Client: The target is the lysozyme inhibitor LprI N-terminal domain-containing protein from Hymenobacter, and the binder is an 85-residue minibinder.
Target sequence: MMSRATTLTRALAERIQFNEAQFIAVKQLHLNMLTERRDLEILLNGASAEERDTQLSWAQQRYESELMFLLKPQQLVAYQALRTNLTAHRVK
Starting binder sequence: NKKKKKRRDFVEKLQFLFDKIVLSILAFAIKTGIYSPDDDDLKNEIRFYRNAFKIILSNDEKSEEELIEKMFLVIRELIEFIKSN

Predicted structure:
């Protein structure tokens, strides 16, 4: 799980220049998100696909909100451009 | 249990110490004229790093010593901001 958190953080760092404190905080945020998603998969075992999708959508929104609070204004502009591009690539 | 309560108490004390240090840095920057009391940039930067440190403190596997190291790392980034502006 730590390895996956590092991979996610480095992927963002290729596009958003993090200082050392930000990198550590964003990596911790990714670890928290991955832990939450694992726990939700366990909790939602047997739940409907609709309930599962709803809970995972809320978890994604919490993660994105917290990530934006870890970004400086110029970084936030870069993140929103990246998020818009990723949304265009994924089925909405 | 006692270990989880002791850890939570340590984390709360460390957050409080961080807050005292960064407020002292703000007061010093204003008193010496490095920053104007009218300029919110330093205050916003302090809020930004306080939030980053709060997230860092949510790690329950790092030792107390490691968390103290991370506190000073975050404060160093704030000091670098002050030096660059």
């Amino acid at each position: 799980m730590m390895s996956r958190a590092t991979t996610l953080t480095r992927a963002l760092a290729e596009r958003i220049q993090f200082n050392e404190a930000q990198f550590i905080a964003v990596k911790q945020l990714h670890l928290n998100m991955l832990t939450e998603r694992r726990d939700l998969e366990i909790l939602l075992n047997g739940a409907s696909a609709e309930e599962r999708d709803t809970q995972l959508s809320w978890a994604q929104q919490r993660y994105e909100s917290e990530l934006m609070f870890l970004l400086k204004p110029q970084q936030l502009v870069a993140y929103q451009a990246l998020r818009t591009n990723l949304t265009a690539h994924r089925v909405k | 249990n006692k270990k989880k309560k002791k850890r939570r108490d340590f984390v709360e004390k460390l957050q409080f110490l961080f807050d005292k240090i960064v407020l002292s840095i703000l007061a010093f920057a204003i008193k010496t004229g490095i920053y104007s009391p009218d300029d919110d940039d330093l205050k916003n930067e302090i809020r930004f790093y306080r939030n980053a440190f709060k997230i860092i403190l949510s790690n329950d596997e790092k030792s107390e010593e490691e968390l103290i190291e991370k506190m000073f790392l975050v404060i160093r980034e704030l000091i670098e901001f002050i030096k660059s502006n």
The structures and binding effects discussed here are computed, not measured, and could be wrong. The first candidate is F48I. In the binder's second helix, F48 packs against the target's Q22, L70, L71 and K72. Could this mutation weaken the interaction with the target?

Consultant: Unlikely; it is predicted to strengthen it, so F48I joins the working design. I48 still packs on the target's L70, L71 and K72 but gives up Q22, while the binder's E45 adds packing on K72 to its salt bridge there. A plausible reason is that a compact aliphatic side chain is enough for this leucine-rich patch.

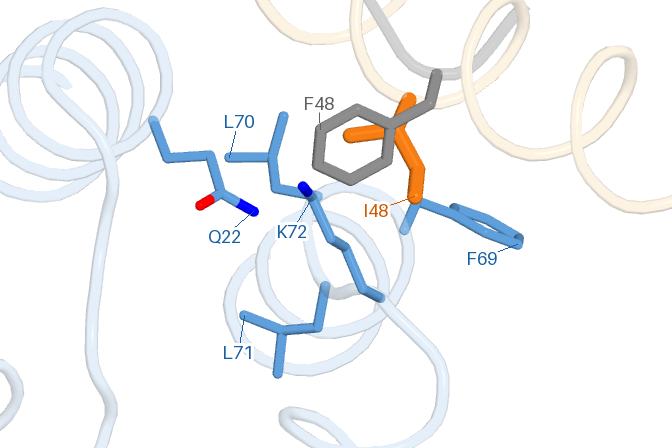
Close-up of F48I, with the old side chain in gray, the new one in orange and the target's Q22, F69, L70, L71 and K72 in blue. The close-ups each come from a single predicted structure, whose polar contacts are dashed; the discussion ignores those that don't recur across predictions.

Client: Next is E77D, in the binder's third helix. E77 packs on the target's N19 and A21, and sits near E20, which carries the same negative charge. Claim: this candidate and the working design bind the target about equally. True or false?

Consultant: False; the candidate is predicted to bind far worse, and E77 stays. The model no longer settles on a dependable placement for D77. The contacts don't explain so large a drop: the charge is unchanged and the side chain is only a little shorter.

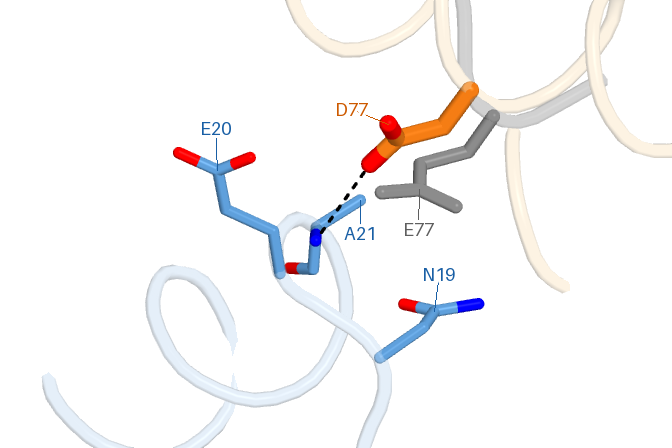
Close-up of E77D with the target's N19, E20 and A21.

Client: Now L73R, also in helix 3. L73 packs on the target's E20, A21 and I24. What is the expected binding outcome relative to the working design?

Consultant: Severely impaired, by prediction, so L73 is kept. R73 has no reliable position against the target. An arginine could in principle pair with E20, but it is long and charged, and probably sits poorly beside A21 and I24.

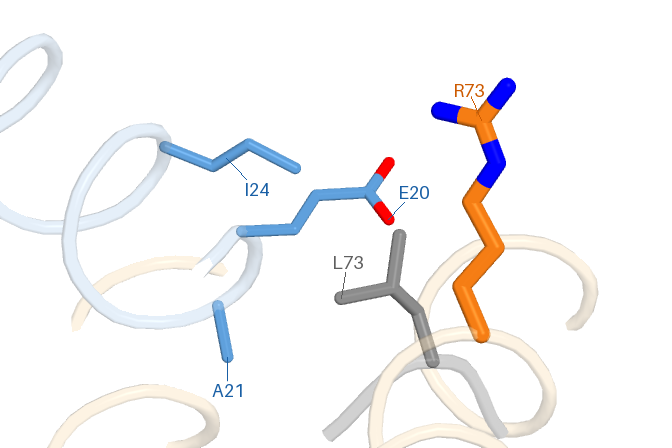
Close-up of L73R with the target's E20, A21 and I24.

Client: Back to helix 2, with I48Q. I48 now packs on the target's L70, L71 and K72. After this mutation, how well does the binder bind?

Consultant: Probably much less well than before, so the working design keeps I48. The predicted pose is too uncertain to assign contacts to Q48. The likely problem is polarity: glutamine puts an amide where isoleucine offered a greasy surface to two leucines.

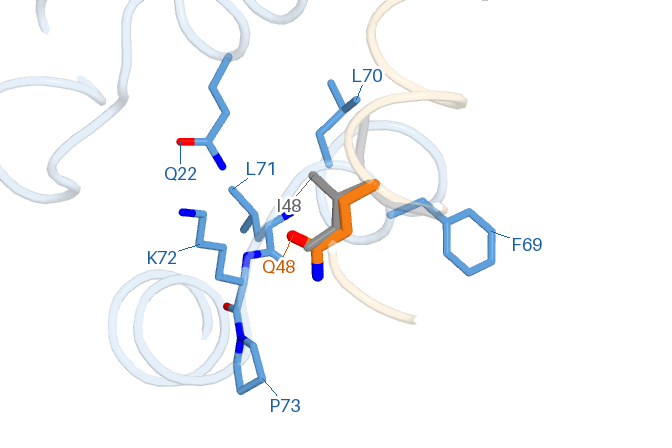
Close-up of I48Q, laid onto the earlier design's pose, with the target's Q22, F69, L70, L71, K72 and P73.

Client: The next candidate is L73F/V74E, two neighbours in helix 3. L73 packs on the target's E20, A21 and I24; V74 only grazes A21. Where does it stand relative to the working design in terms of binding?

Consultant: Far behind, according to the predictions, and neither mutation is kept. Neither F73 nor E74 has a trustworthy placement. Phenylalanine is bulkier than leucine, and glutamate brings a negative charge to a spot near the target's E20; either could hurt, and the pair can't be separated here.

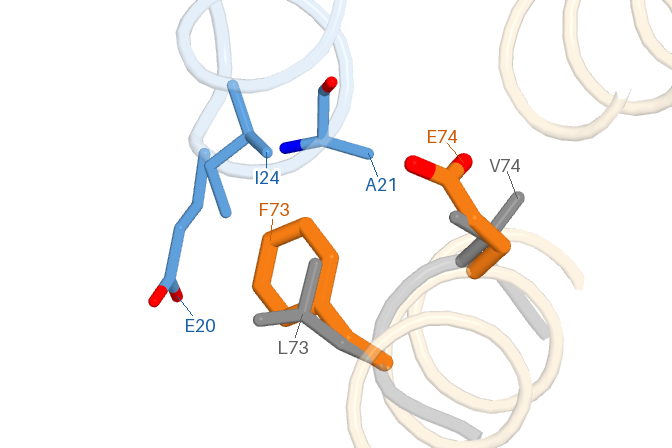
Close-up of L73F/V74E, laid onto the earlier design's pose, with the target's E20, A21 and I24.

Client: Then N59S, in the loop after helix 2. N59 hydrogen-bonds to the target's Q28 and packs against it. Tag the candidate better, worse or tie.

Consultant: Better, and by a wide margin in the predictions; S59 enters the working design. The serine keeps the hydrogen bond to Q28. Nearby in the binder, E61 now packs on the target's M2 and K62 hydrogen-bonds to Q28. Perhaps the smaller residue lets the loop sit closer, though that is an inference.

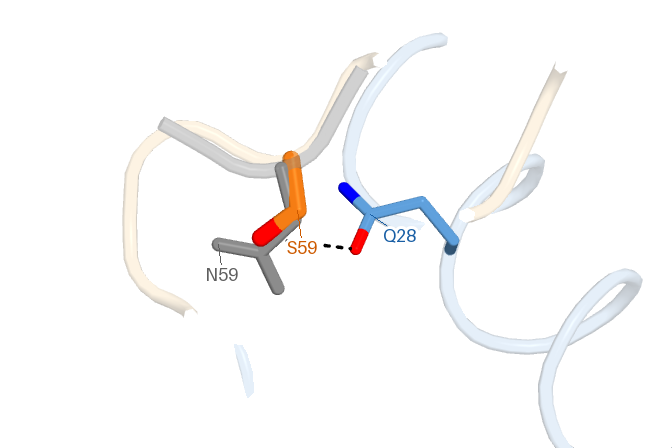
Close-up of N59S with the target's Q28.

Client: Now a pair, L26V/A52I. L26, in helix 1, has no steady contact with the target. A52, in helix 2, just reaches A25 and L70. Could this candidate weaken the interaction?

Consultant: Unlikely; it is expected to strengthen it, and both mutations are carried forward. I52 packs on the target's A21, Q22, A25 and L70, whereas V26 still touches nothing steadily. Y49 and V74 lose their packing on A21, but Y49 gains K72 and N51 gains F69. The larger greasy side chain at 52 is a likely contributor, though the two mutations weren't tried apart.

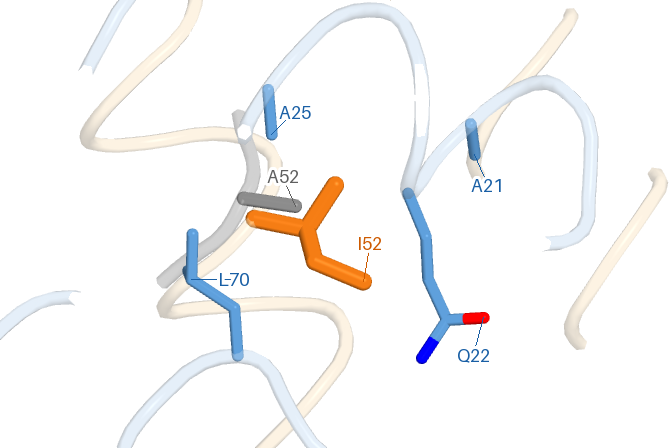
Close-up of A52I with the target's A21, Q22, A25 and L70.

Client: Next, E45R/S58T, both in helix 2. E45 packs on the target's K72 and forms a salt bridge with it; S58 hydrogen-bonds to N32. Claim: this candidate and the working design bind about equally. True or false?

Consultant: False; it is predicted to bind far worse, so E45 and S58 remain. No firm contacts can be assigned to R45 or T58. E45R swaps an attraction to K72 for a repulsion between like charges, which is the more obvious suspect, but S58T was not tested alone.

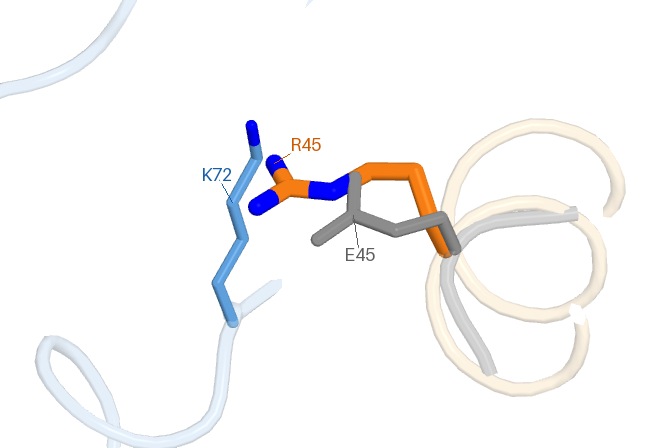
Close-up of E45R, laid onto the earlier design's pose, with the target's K72.

Client: Consider E61A, in the loop. E61 packs on the target's M2 and hydrogen-bonds to Q28. What is the expected binding outcome relative to the working design?

Consultant: Comparable, by prediction, and E61 is retained. A61 has no steady contact. K62 also loses its hydrogen bond to Q28, and E77 its packing on A21. Since binding is expected to hold anyway, these contacts probably contribute little.

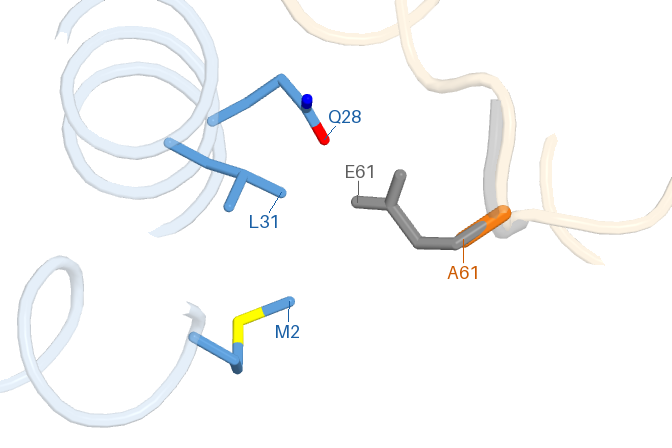
Close-up of E61A with the target's M2, Q28 and L31.

Client: One residue along is K62R. K62 hydrogen-bonds to the target's Q28. After this mutation, how well does the binder bind?

Consultant: Probably about as well as before; the working design is unchanged. R62 still hydrogen-bonds to Q28. That fits a swap that keeps both the positive charge and the ability to hydrogen-bond.

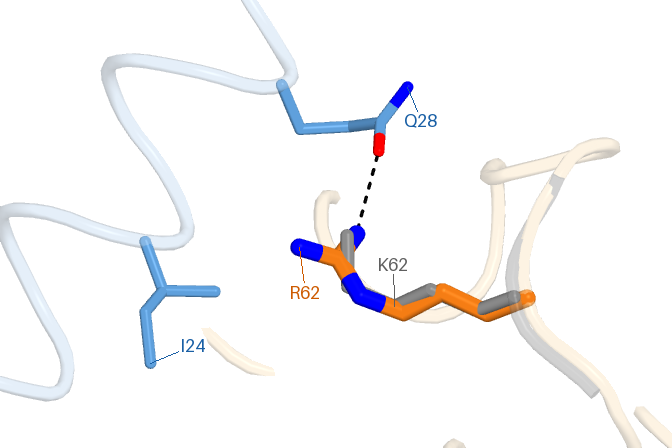
Close-up of K62R with the target's I24 and Q28.

Client: Now L73V/E77D in helix 3. L73 packs on the target's E20, A21 and I24, and E77 on N19 and A21. Where does this candidate stand?

Consultant: Level with the working design, as far as the predictions can tell, and not carried forward. V73 is smaller and packs only on E20. D77 still packs on N19 and A21, and its side chain hydrogen-bonds to the backbone of E20 and A21, while V74 regains A21. Those gains may offset what valine loses.

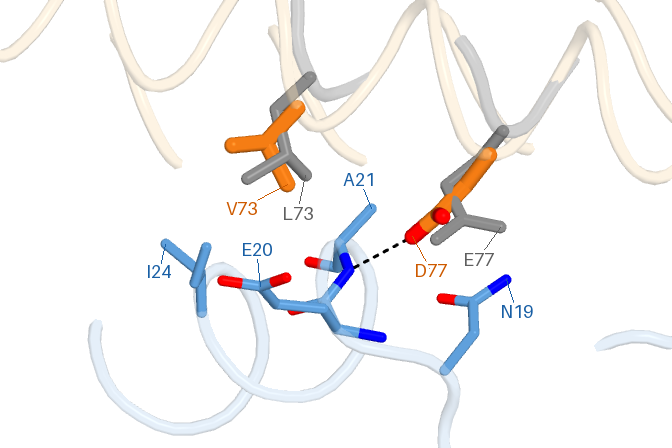
Close-up of L73V/E77D with the target's N19, E20, A21 and I24.

Client: Next is I52Y. I52 packs on the target's A21, Q22, A25 and L70. Tag it better, worse or tie.

Consultant: Worse, and heavily so in the predictions; I52 stays. Y52 gets no dependable placement. Tyrosine is larger and carries a polar hydroxyl, so it is probably a poor fit for the space that isoleucine fills.

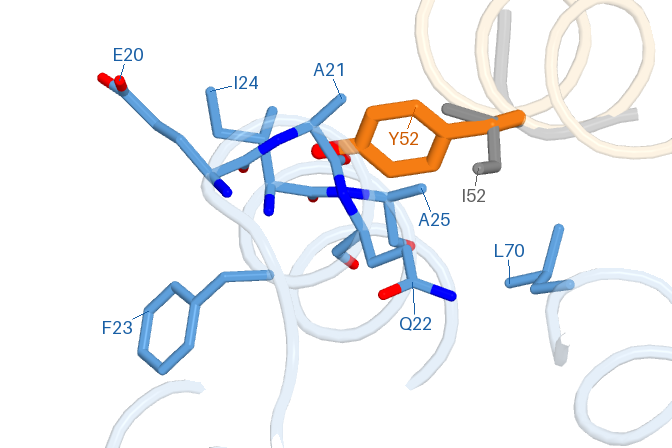
Close-up of I52Y, laid onto the earlier design's pose, with the target's A21, Q22, A25, L70, E20, F23 and I24.

Client: Then S59L/E77N. S59 hydrogen-bonds to the target's Q28, and E77 packs on N19 and A21. Could this candidate weaken the interaction?

Consultant: Yes, the model expects it to weaken it greatly, so both residues are left as they were. L59 packs on Q28 without the hydrogen bond, and N77 only skims N19 and A21. Elsewhere, N51 loses F69, I52 loses L70 and I55 loses L29. Leucine can't replace serine's polar contact, but how the blame divides between the two mutations is unknown.

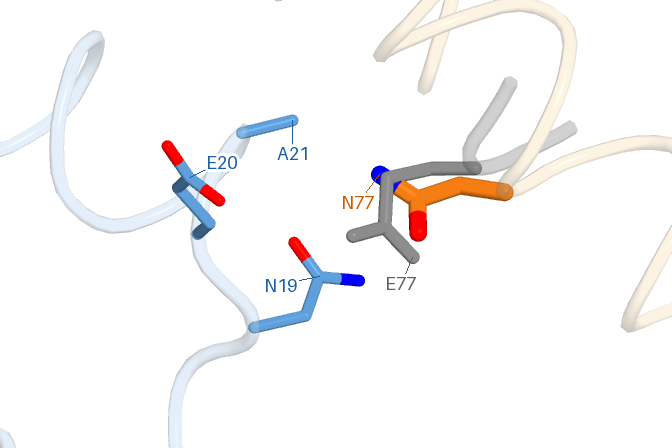
Close-up of E77N with the target's N19, E20 and A21.

Client: Now N51M/L73K. N51's side chain hydrogen-bonds to the backbone of the target's F69 and packs on that residue; L73 packs on E20, A21 and I24. Claim: this candidate and the working design bind about equally. True or false?

Consultant: False; it is predicted to bind far worse, and is dropped. M51 packs on E66, F69 and L70, and K73 forms a salt bridge with E20 while still packing on E20 and I24. But E61 loses M2 and Q28, and Y49 loses its packing on K72. Methionine cannot make asparagine's side-chain hydrogen bond, which may matter, although the binder's R47 now bonds to the F69 backbone. The contacts don't settle which mutation does the harm.

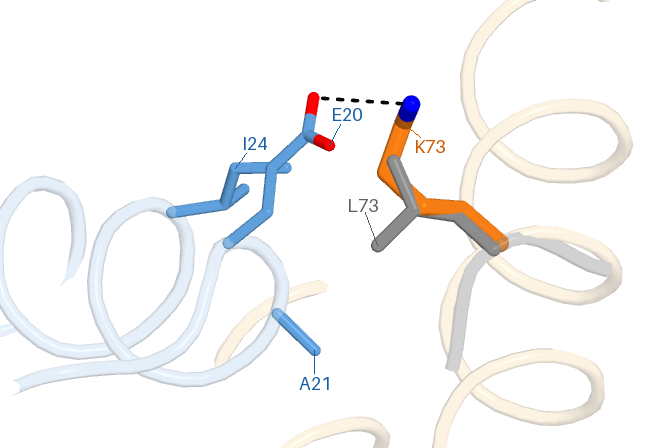
Close-up of L73K with the target's E20, A21 and I24.

Client: The next candidate is K70H/L73I. K70 packs on the target's I24, and L73 on E20, A21 and I24. What is the expected outcome relative to the working design?

Consultant: Comparable, by prediction, with nothing carried forward. H70 and I73 keep all of those contacts, and V74 adds packing on A21. Isoleucine matches leucine in size and greasiness, which fits the result.

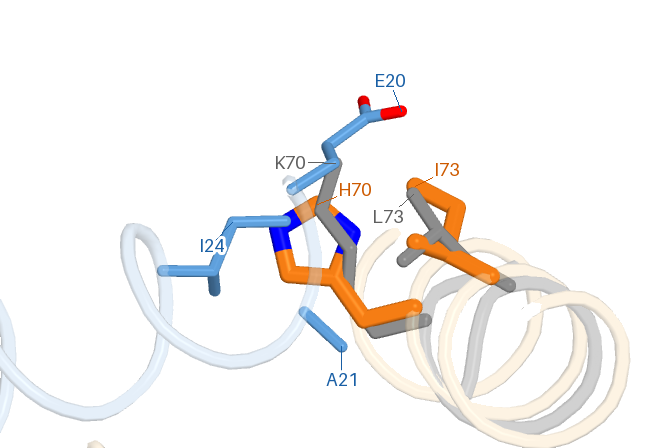
Close-up of K70H/L73I with the target's E20, A21 and I24.

Client: Then K62Q. K62 hydrogen-bonds to the target's Q28. After this mutation, how well does the binder bind?

Consultant: Probably about as well as before, and K62 stays. Q62 hardly reaches Q28, and E61 loses its packing on M2. Neither the positive charge nor the hydrogen bond at 62 seems to carry much weight.

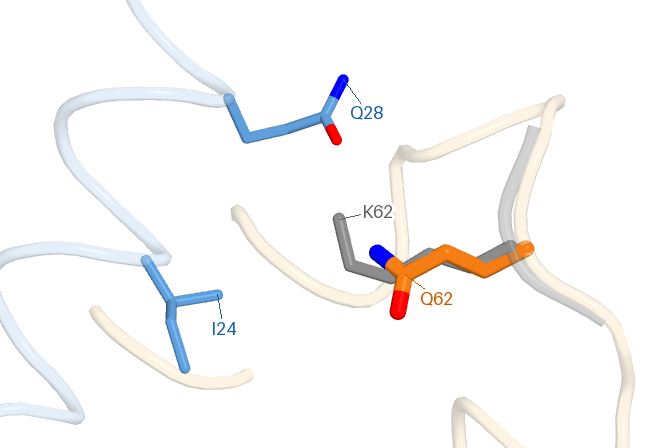
Close-up of K62Q with the target's I24 and Q28.

Client: Now Y49L, in helix 2. Y49 hydrogen-bonds to the target's N19 and K72 and packs on K72. Where does this candidate stand?

Consultant: Level with the working design in the predictions, which keeps Y49. L49 has no steady contact, E45 loses its packing on K72, and L73 lets go of A21 and I24. The one gain is a hydrogen bond from E77 to N19. The contacts alone would suggest a loss, so they don't explain the tie.

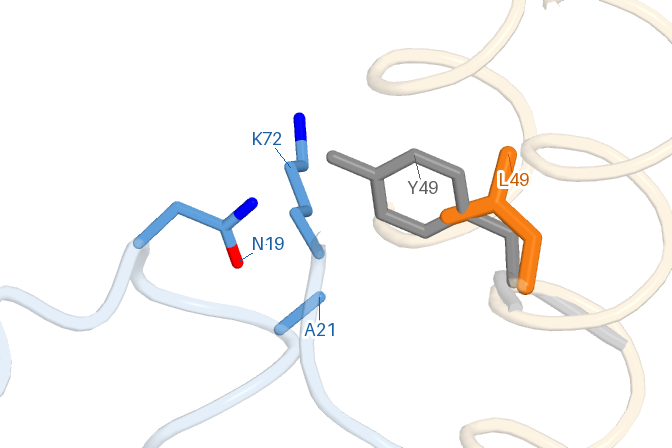
Close-up of Y49L with the target's N19, A21 and K72.

Client: And E77D alone, on the present working design. E77 packs on the target's N19 and A21. Tag it better, worse or tie.

Consultant: A tie, by prediction, so E77 remains. D77 keeps both contacts, its side chain hydrogen-bonds to the A21 backbone, and V74 packs on A21. The same mutation was predicted to be very harmful before N59S and L26V/A52I were in place; perhaps the added contacts from those changes make the interface more forgiving.

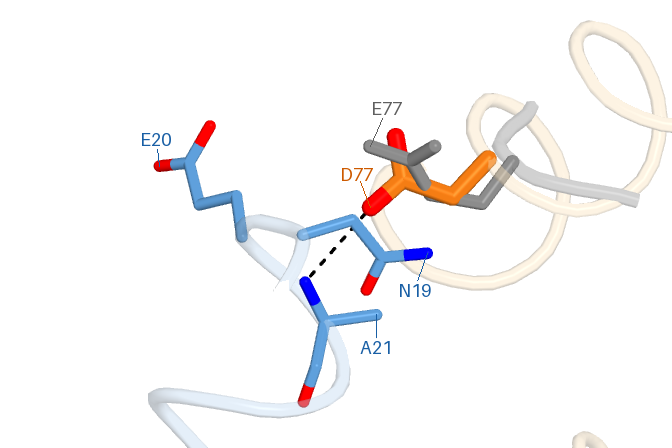
Close-up of E77D with the target's N19, E20 and A21.

Client: Which design is the overall best?

Consultant: The one carrying F48I, N59S, L26V and A52I, predicted to bind far better than the starting design.
Best binder sequence: NKKKKKRRDFVEKLQFLFDKIVLSIVAFAIKTGIYSPDDDDLKNEIRIYRNIFKIILSSDEKSEEELIEKMFLVIRELIEFIKSN

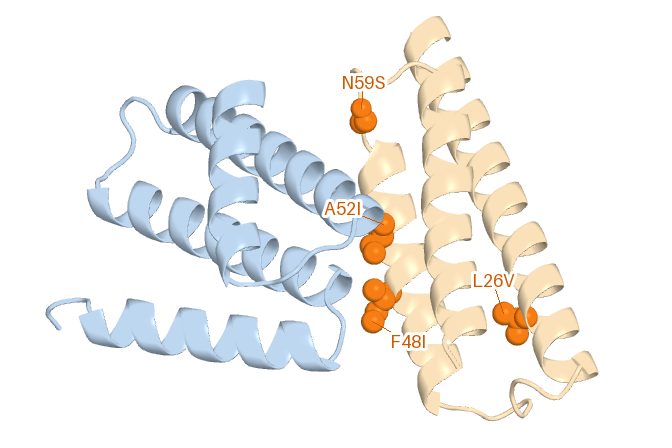
The whole complex, with the target in pale blue, the binder in pale orange and the side chains that differ from the start as orange spheres.

Client: What does this target want from a binder?

Consultant: The predictions favor a greasy face on helix 2. Position 48 does best with isoleucine against the target's L70 and L71; phenylalanine is weaker and glutamine much worse. Position 52 suits isoleucine among A21, Q22, A25 and L70, but not tyrosine. I55 and I56 extend this surface over A25 and its neighbours, though neither was varied.

In helix 3, position 73 wants a mid-sized aliphatic: leucine, or apparently valine or isoleucine, each tried with a partner mutation. Arginine there is predicted to be very harmful, and lysine and phenylalanine appeared only in pairs that did badly.

Around that core, polar residues should match their partners. An acid at 45 suits the target's K72, N51 reaches the F69 backbone, and S58 reaches N32; changes at these three were tested only in losing pairs, so their individual weight is uncertain. Serine at 59 is clearly favored over asparagine for meeting Q28, and leucine there failed alongside E77N. At 77, glutamate and aspartate look equivalent in the best design, but not in the earlier one.

Positions 49, 61 and 62 look tolerant, so they are reasonable places to change for other reasons. What to avoid is a polar side chain at 48, a bulky aromatic at 52, a positive charge at 73, and, more tentatively, a positive charge facing K72.